# Designing a nanobody against a Listeria DUF1033 protein

The surface this nanobody covers is made mostly of loops, with a run of exposed aromatic side chains flanked by charged residues and nearby cysteines. It belongs to the target, a DUF1033 family protein from Listeria innocua. All structures and binding changes here come from computation, and none has been checked by experiment.

Target sequence: MTKWNVYLTKGEYEPWWFFEEWETSIQADFTFSEKEAAFAKYQELAEGLLRNYPNHQTKKDCLLAAWNEEEVEYCEDCEDDIQTFHGLILFFNGEVYQPTSEEKETIFKNVLTFA

Starting nanobody: EVQLLESGGGLVQPGGSLRLSCAASGRTVSSLVMAWFRQAPGKERELVSEIFAKDLTFYADSVKGRFTISRDNSKNTLYLQMNSLKPEDTAVYYCNAVDPEHGRLFEYWGQGTLVTVSS

Here is the predicted structure of the unmutated complex.
């Protein structure tokens, strides 16, 4: 069976760390059986994050973090503010999707260029 | 405090295999995000492979299909099985661990183990 997941996340860490219980950070899970639909949703969401947040970073081609320095939560145990990160993840059959070279140069180019 | 000790490096001919080990202390390896990095002479340190919670893994394109990252929780040890070695794989290999705490990250490095691939 073919399963694509596009995850939007929100939490204390960028989306590429995948620490224990990272799934609790998932705010939305868009599930598809078709690659092209998953790519279209990913691009739509990525464009939104790039437009709406002043800071961005990508890692491993398709993992996007976006944040505003003013969006923080106070941590009493730390006695400090903790940065909130918004994340975008693309999974294929339960694994981080790794684009082909062609896909990096075409479909994912904007995400890879701006972050 | 996390301490990391690598072993298993050495001299090997092209096409050969090695298994690197990284013994961890201070924290269980299942609680950490762990990785192997390497640094060839005159080059920047580069990520080779990572292992995350629930054994989600990542491999750099240059090693995919040839290298396998794994860990053994009972021995508190991270491994890198390196097959089909090439001269380009010659580098000092470093074990890396990241331990999260309330939005912070604590990063630890081993001292490195040398891998030389040469005829």
């Amino acid at each position: 069976m073919t399963k694509w997941n596009v995850y939007l996340t929100k939490g204390e860490y960028e989306p590429w760390w995948f620490f224990e219980e990272w799934e609790t950070s998932i705010q939305a899970d868009f599930t598809f059986s078709e690659k092209e639909a998953a790519f279209a949703k990913y691009q739509e969401l990525a464009e939104g994050l790039l437009r709406n947040y002043p800071n961005h970073q990508t890692k491993k081609d398709c993992l996007l973090a976006a944040w505003n320095e003013e969006e923080v939560e106070y941590c009493e145990d730390c006695e400090d503010d903790i940065q909130t990160f918004h994340g975008l993840i693309l999974f294929f059959n339960g694994e981080v999707y790794q684009p082909t070279s062609e896909e990096k140069e075409t479909i994912f180019k904007n995400v890879l260029t701006f972050a | 405090e996390v301490q990391l000790l690598e072993s298993g490096g050495g001299l090997v001919q092209p096409g050969g295999s090695l298994r690197l080990s990284c013994a961890a202390s201070g924290r269980t390896v299942s609680s950490l995000v762990m990785a192997w990095f390497r640094q060839a002479p005159g080059k920047e340190r580069e990520l080779v492979s990572e292992i995350f919670a629930k054994d989600l893994t990542f491999y750099a394109d240059s090693v995919k299909g040839r290298f396998t990252i794994s860990r053994d929780n009972s021995k508190n040890t991270l491994y890198l099985q390196m097959n089909s070695l090439k001269p380009e794989d010659t580098a000092v290999y470093y074990c890396n661990a990241v331990d999260p705490e309330h939005g912070r990250l604590f990063e630890y490095w081993g001292q490195g183990t040398l891998v030389t691939v040469s005829s």

Numbering runs sequentially along each chain rather than following an antibody scheme. Residues belong to the binder unless marked as the target's. Each step is compared with the parent sequence, the best design up to that point.

## Step 1

Q: What happens with Phe52 to Asn and Phe58 to Tyr in CDR2, plus Gly103 to Val in CDR3?

A: The set is predicted to diminish binding. Asn52 keeps the target's Phe18 but loses its Trp17, and Tyr58 loses the target's Gln98. Val103 trades backbone hydrogen bonds with the target's Glu12 and Tyr13 for packing against its Glu12 and Ile82. Any of these could contribute.

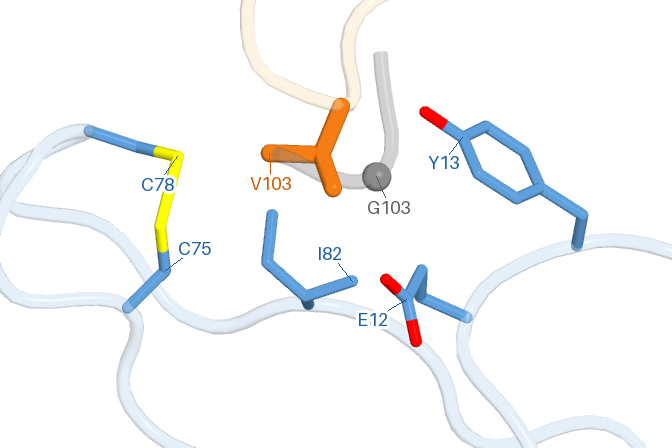
Gly103 to Val near the target's Glu12, Tyr13 and Ile82, with the old side chain gray, the new one orange and target residues blue. Dashes in these pictures mark polar contacts in a single prediction; the discussion ignores those that don't recur across predictions.

## Step 2

Q: What follows from Leu56 to Pro in CDR2, with Pro100 to Tyr, Glu101 to Tyr and Leu105 to Thr in CDR3?

A: These are predicted to diminish binding. Pro56 and Tyr101 make no lasting target contact, and the smaller Thr105 misses the target's Tyr13. A new hydrogen bond from Tyr100 to the target's Glu12 apparently cannot compensate.

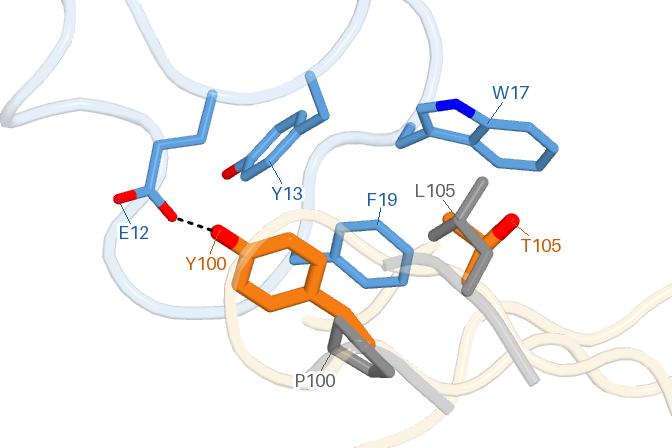
Leu105 to Thr and Pro100 to Tyr with the target's Glu12, Tyr13, Trp17 and Phe19.

## Step 3

Q: How does Ser31 to Thr in CDR1 fare alongside Lys54 to Gly and Phe58 to Ile?

A: Together they are predicted to diminish binding sharply, and the complex cannot be modelled reliably. In the parent sequence, Lys54 forms a salt bridge with the target's Glu23, and Phe58 rests against its Lys60 and Gln98. Disturbing these may matter more than changing the peripheral Ser31.

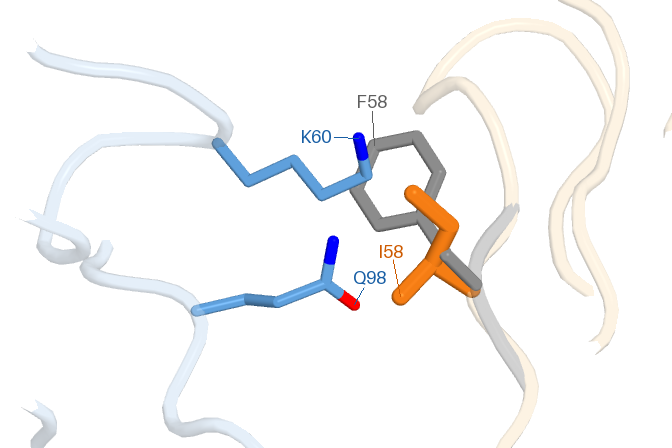
Phe58 to Ile, laid onto the earlier pose, beside the target's Lys60 and Gln98.

## Step 4

Q: What does Gly103 to Leu do alone?

A: It is predicted to diminish binding. Leucine touches the target's Glu12, Tyr13 and Ile82 but gives up glycine's backbone hydrogen bonds, while His102 loses the target's Cys75. Glycine probably lets this loop approach in a shape that a bulky side chain disturbs.

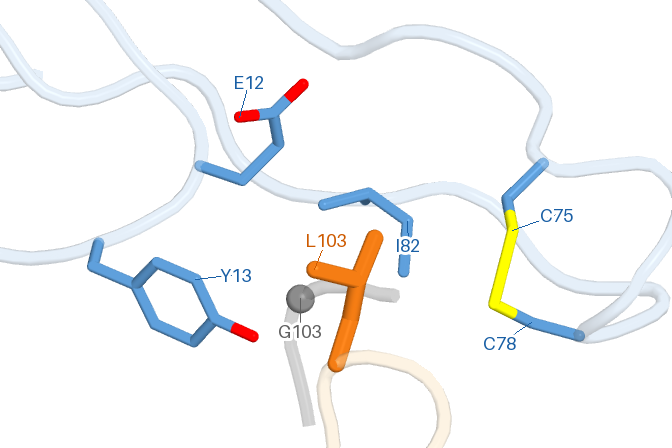
Gly103 to Leu among the target's Glu12, Tyr13, Cys75, Cys78 and Ile82.

## Step 5

Q: What if Gly103 to Leu accompanies Val33 to Asn in CDR1 and Arg104 to His in CDR3?

A: The combination is predicted to diminish binding greatly, leaving no dependable pose. Besides losing glycine, it puts a polar group where Val33 meets the target's Phe19 and removes the arginine paired with the target's Asp80. Their separate effects are unknown.

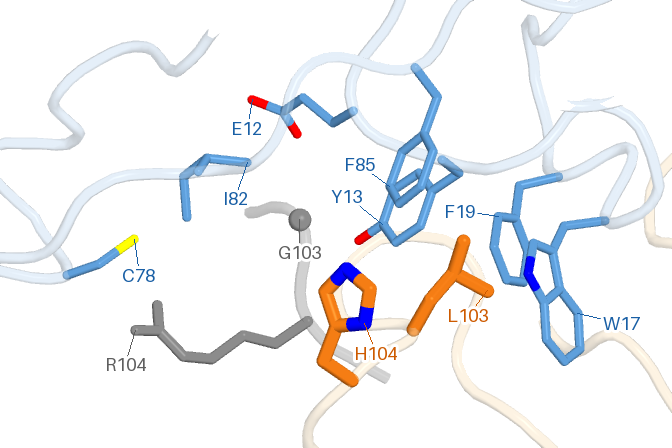
Gly103 to Leu and Arg104 to His, laid onto the earlier pose, near the target's Glu12, Tyr13, Trp17 and Phe19.

## Step 6

Q: What is the effect of Pro100 to Gly?

A: This substitution is predicted to boost binding, and it joins the parent sequence. Proline lies against the target's Tyr13 and Phe19, whereas glycine only grazes them, so contacts do not explain the gain. Extra flexibility may suit this version of CDR3.

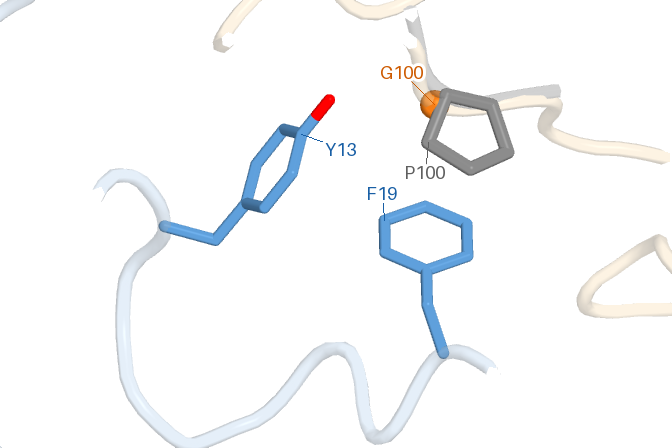
Pro100 to Gly beside the target's Tyr13 and Phe19.

## Step 7

Q: What comes of Tyr59 to Phe in CDR2?

A: Predicted binding is essentially unchanged, and Tyr59 stays. Either ring merely brushes the target's Gln98, suggesting that the hydroxyl contributes little.

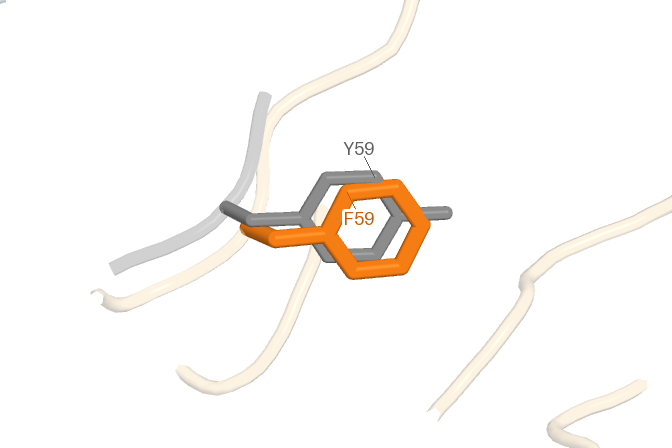
Tyr59 to Phe, with no target residue close enough to draw.

## Step 8

Q: What about Ala53 to Asp and Leu56 to Tyr in CDR2, with Gly100 to Ser and Gly103 to Lys?

A: This group is predicted to diminish binding severely, and its placement becomes uncertain. In the parent sequence, Ala53 hydrogen-bonds backbone to backbone with the target's Phe18 and touches its Phe19 and Glu20. Aspartate might repel that glutamate, and lysine might crowd position 103.

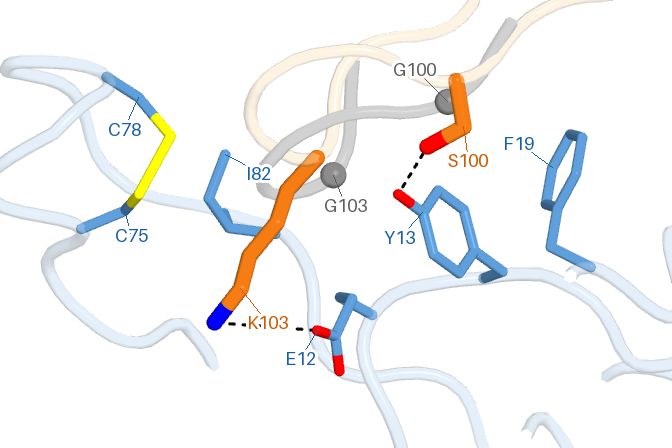
Gly103 to Lys and Gly100 to Ser near the target's Glu12, Tyr13, Phe19 and Ile82.

## Step 9

Q: How does Leu105 to Pro perform?

A: It is predicted to diminish binding substantially. Leucine spans the target's Tyr13, Trp17 and Phe19, but proline reaches just the tryptophan. The backbone hydrogen bond from Arg104 to the target's Tyr13 also gives way to one from His102, suggesting a shifted loop.

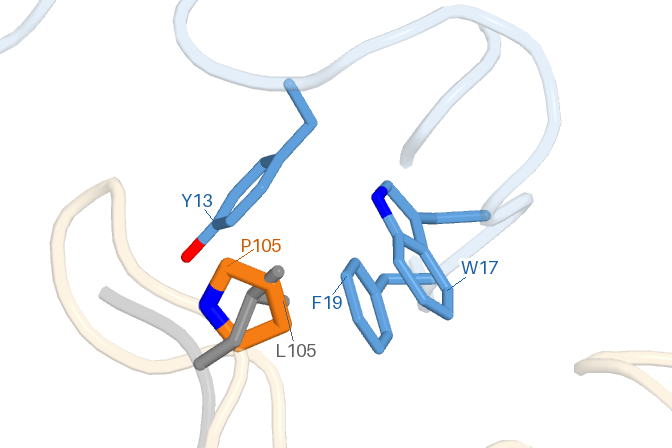
Leu105 to Pro with the target's Tyr13, Trp17 and Phe19.

## Step 10

Q: What does Gly103 to Leu do with Gly100 present?

A: Here it is predicted to diminish binding strongly. Leu103 keeps a backbone hydrogen bond to the target's Tyr13 and contacts its Glu12, Cys75, Cys78 and Ile82. His102 loses those cysteines, so leucine seems to displace its neighbour.

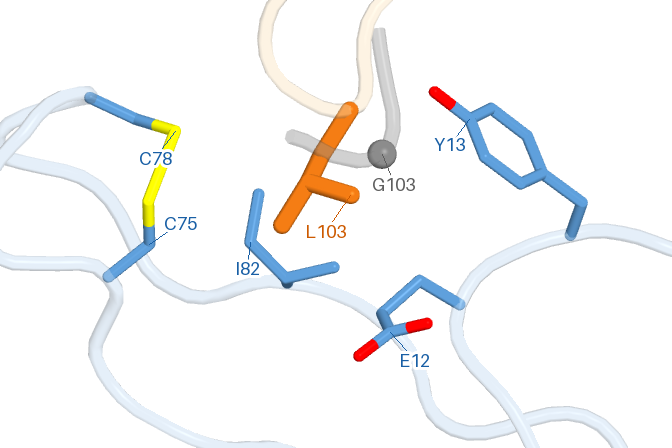
Gly103 to Leu beside the target's Glu12, Tyr13, Cys75, Cys78 and Ile82.

## Step 11

Q: What results from Lys54 to Arg, Leu56 to Phe and Phe58 to Asp, with Asp99 to Gly in CDR3?

A: The substitutions are predicted to diminish binding. Arg54 leaves the target's Glu23 for its Phe18 and Gly94, Phe56 moves to its Lys60 and Leu63, and Asp58 loses its Gln98. Glu50 in CDR2 switches its salt bridge from the target's Lys60 to its Lys59. CDR2 appears to settle less favorably.

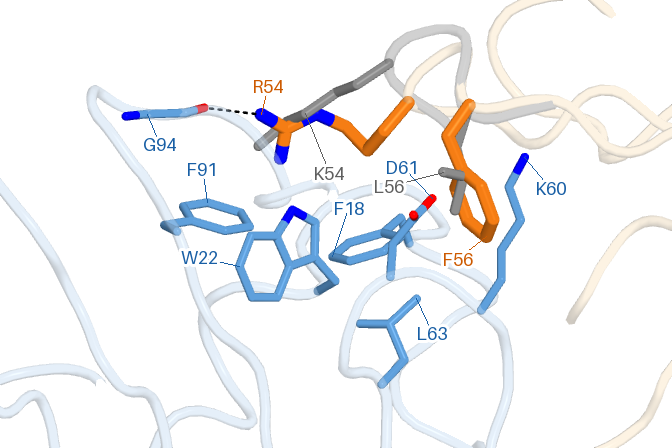
Leu56 to Phe and Lys54 to Arg, with the old binder laid onto the new pose, near the target's Phe18, Lys60, Leu63 and Gly94.

## Step 12

Q: What happens with Ser30 to Phe and Ser31 to Gly in CDR1, plus Lys54 to Leu and Gly103 to Pro?

A: They are predicted to diminish binding drastically, with no trustworthy model of the complex. The original serines only skim the target's Glu20. Likelier causes are the removal of Lys54's charge and proline's rigid backbone, which cannot donate a hydrogen bond.

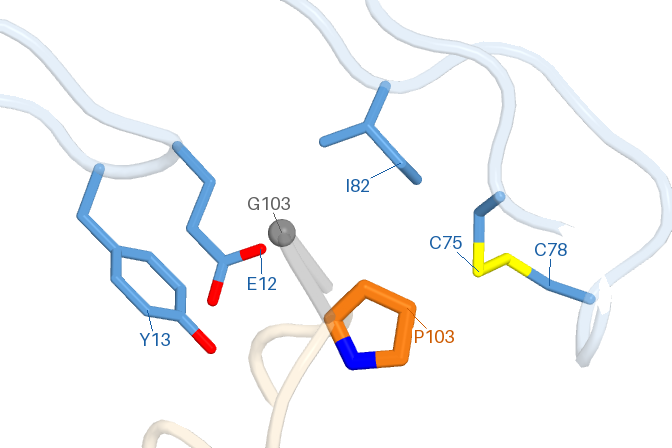
Gly103 to Pro near the target's Glu12, Tyr13 and Ile82.

## Step 13

Q: How do Glu50 to Asp, Phe58 to Tyr and Asp99 to Glu work together?

A: They are predicted to boost binding, and all enter the parent sequence. Asp50 preserves the salt bridge to the target's Lys60. Tyr58 retains the ring's packing and adds a hydrogen bond to the target's Asp61, a plausible but unisolated source of the gain. Glu99 stays marginal. The binder's own Asp61, in the framework, pairs with the target's Lys104 but also nears the like-charged target Asp61.

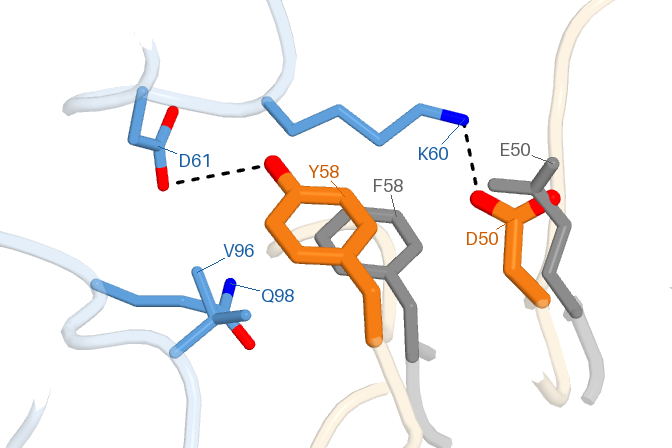
Phe58 to Tyr and Glu50 to Asp with the target's Lys60, Asp61, Val96 and Gln98.

## Step 14

Q: What follows from Phe52 to Asn, Gly100 to Pro and Gly103 to Val?

A: This trio is predicted to diminish binding markedly. Pro100 regains the target's Tyr13 and Phe19, but Asn52 loses the target's Trp17, and Val103 forfeits glycine's backbone hydrogen bonds. Tyr58 also loses its bond to the target's Asp61. The single substitutions at 103 make valine a suspect.

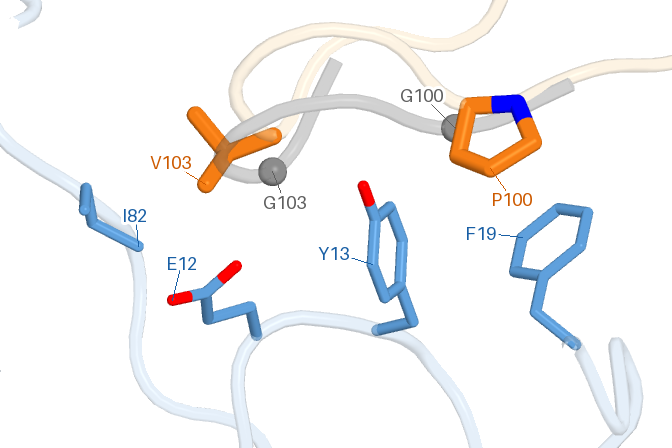
Gly103 to Val and Gly100 to Pro near the target's Glu12, Tyr13, Phe19 and Ile82.

## Step 15

Q: What does Gly100 to Ile do?

A: Isoleucine is predicted to diminish binding considerably. It adds packing against the target's Tyr13 and Phe19, yet Glu101 loses its backbone hydrogen bond to that tyrosine. The branched side chain may push the loop out of position.

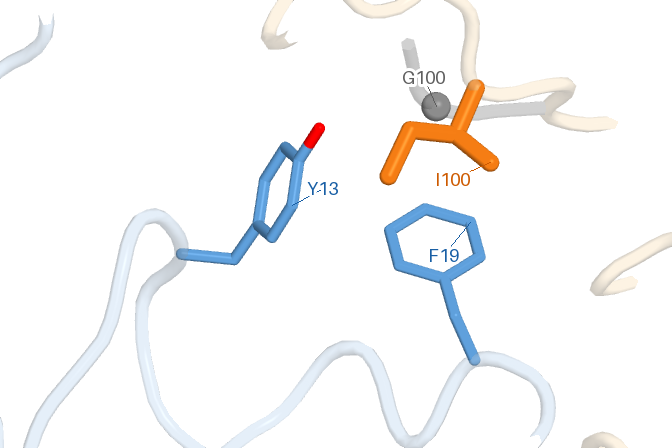
Gly100 to Ile beside the target's Tyr13 and Phe19.

## Step 16

Q: How does Leu105 to Pro fare in the current parent sequence?

A: Predicted binding holds about steady, so Leu105 remains. Proline again keeps just the target's Trp17, but no backbone hydrogen bond is lost elsewhere. The contrast with step 9 suggests that its effect depends on the surrounding sequence.

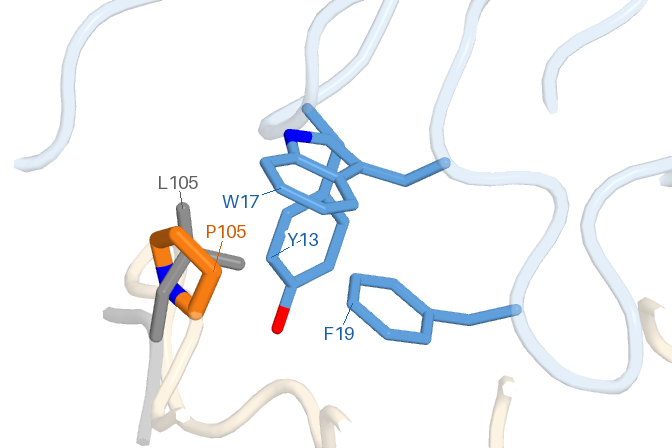
Leu105 to Pro near the target's Tyr13, Trp17 and Phe19.

## Step 17

Q: What if Phe52 to Asn is combined with Gly100 to Pro, Glu101 to Ser and Leu105 to Pro?

A: The combination is predicted to boost binding and becomes the parent sequence. Asn52 hydrogen-bonds to the backbone of the target's Phe18, while Ala53 loses its bond there. Ser101 preserves the backbone bond to the target's Tyr13. Both prolines meet the target's Tyr13 and Phe19, and Pro105 also meets its Trp17.

The gain comes despite losing Lys54's salt bridge and Gly103's bond to the target's Glu12. The prolines may jointly hold CDR3 in a fitting shape, though no single substitution can be credited.

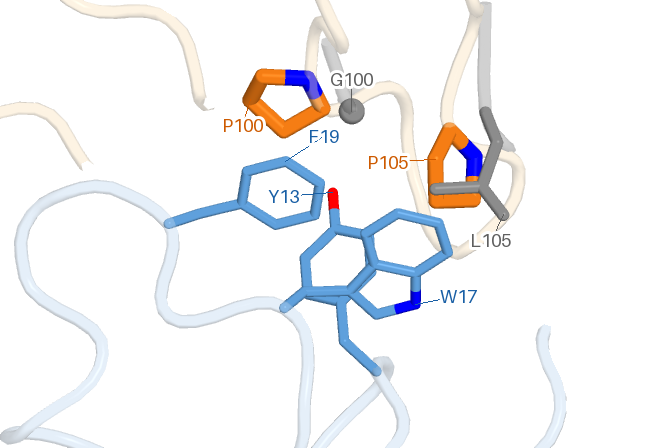
Leu105 to Pro and Gly100 to Pro with the target's Tyr13, Trp17 and Phe19.

## Step 18

Q: What is the effect of Val98 to Phe in CDR3?

A: It is predicted to diminish binding heavily. Valine touches the target's Trp17 and Phe19, whereas phenylalanine keeps only the tryptophan. Asn52 and Tyr58 lose their hydrogen bonds too, suggesting that the larger ring shifts the whole binder.

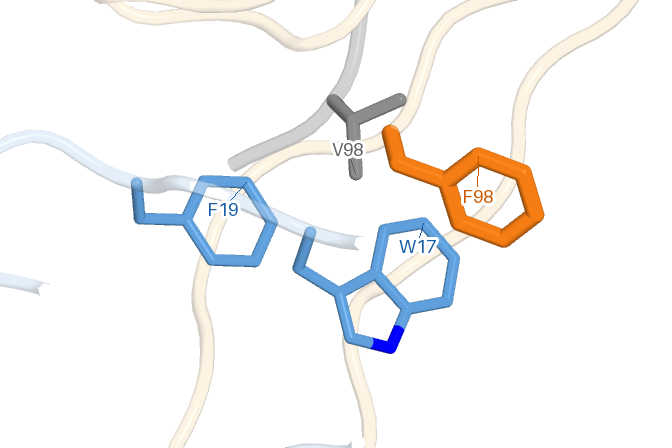
Val98 to Phe beside the target's Trp17 and Phe19.

## Step 19

Q: What comes of Tyr59 to Ala, His102 to Tyr and Pro105 to Leu?

A: These are predicted to diminish binding sharply, so the parent sequence stands. Ala59 keeps a backbone hydrogen bond to the target's Gln98, and Leu105 covers the same aromatics as proline. Tyr102 loses histidine's backbone bond to the target's Tyr13, and framework Leu47 leaves the target's Lys60. However, Lys54 and Gly103 regain polar contacts, so the size of the drop is not well explained.

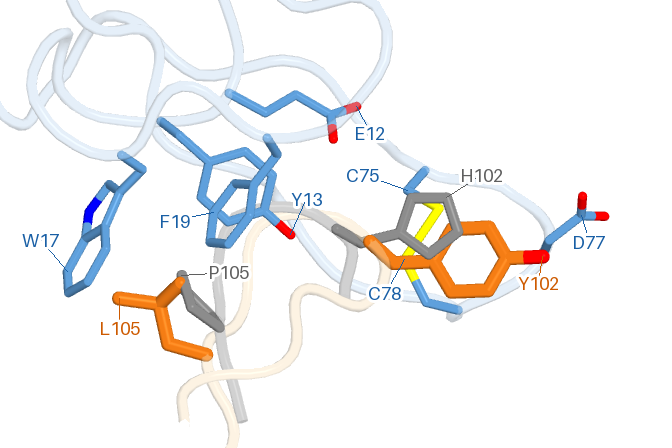
His102 to Tyr and Pro105 to Leu near the target's Tyr13, Trp17, Phe19, Cys75 and Cys78.

## The resulting design

The best design comes from step 17. It is predicted to bind far better than the start, with a confidently modelled interface. It carries Glu50 to Asp, Phe52 to Asn, Phe58 to Tyr, Asp99 to Glu, Glu101 to Ser and Leu105 to Pro, while position 100 has returned to proline.

Final sequence: EVQLLESGGGLVQPGGSLRLSCAASGRTVSSLVMAWFRQAPGKERELVSDINAKDLTYYADSVKGRFTISRDNSKNTLYLQMNSLKPEDTAVYYCNAVEPSHGRPFEYWGQGTLVTVSS

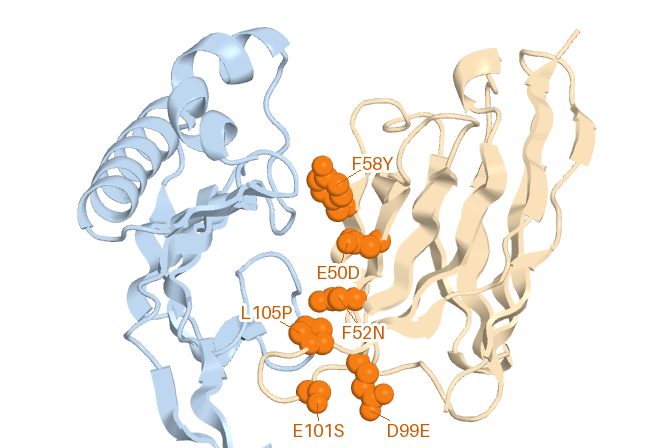
The final complex, with the target pale blue, the binder pale orange and side chains that differ from the start as orange spheres.

## What this target wants

The predictions favor compact nonpolar side chains over the target's Tyr13, Trp17 and Phe19, supplied by Val33, Val98, Pro100 and Pro105. The prolines depend on context and are favored together with Asn52 and Ser101. Backbone hydrogen bonds from positions 101 and 102 hold the target's Tyr13, while His102 covers its Cys75 and Cys78 and Arg104 pairs with its Asp80.

In CDR2, the favored pattern is an acid at 50 for the target's Lys60, a hydrogen-bonding Asn52 and a nonpolar Leu56 at its Phe18, and Tyr58 reaching its Asp61. Framework Asp61 and Lys64 add polar contacts with the target's Lys104 and Gln98, respectively.

The predictions argue against phenylalanine at 98, isoleucine at 100 and replacing Gly103. Every variant lacking that glycine fares worse, although only leucine is tested alone. At these positions, added packing appears not to repay the hydrogen bonds it disturbs.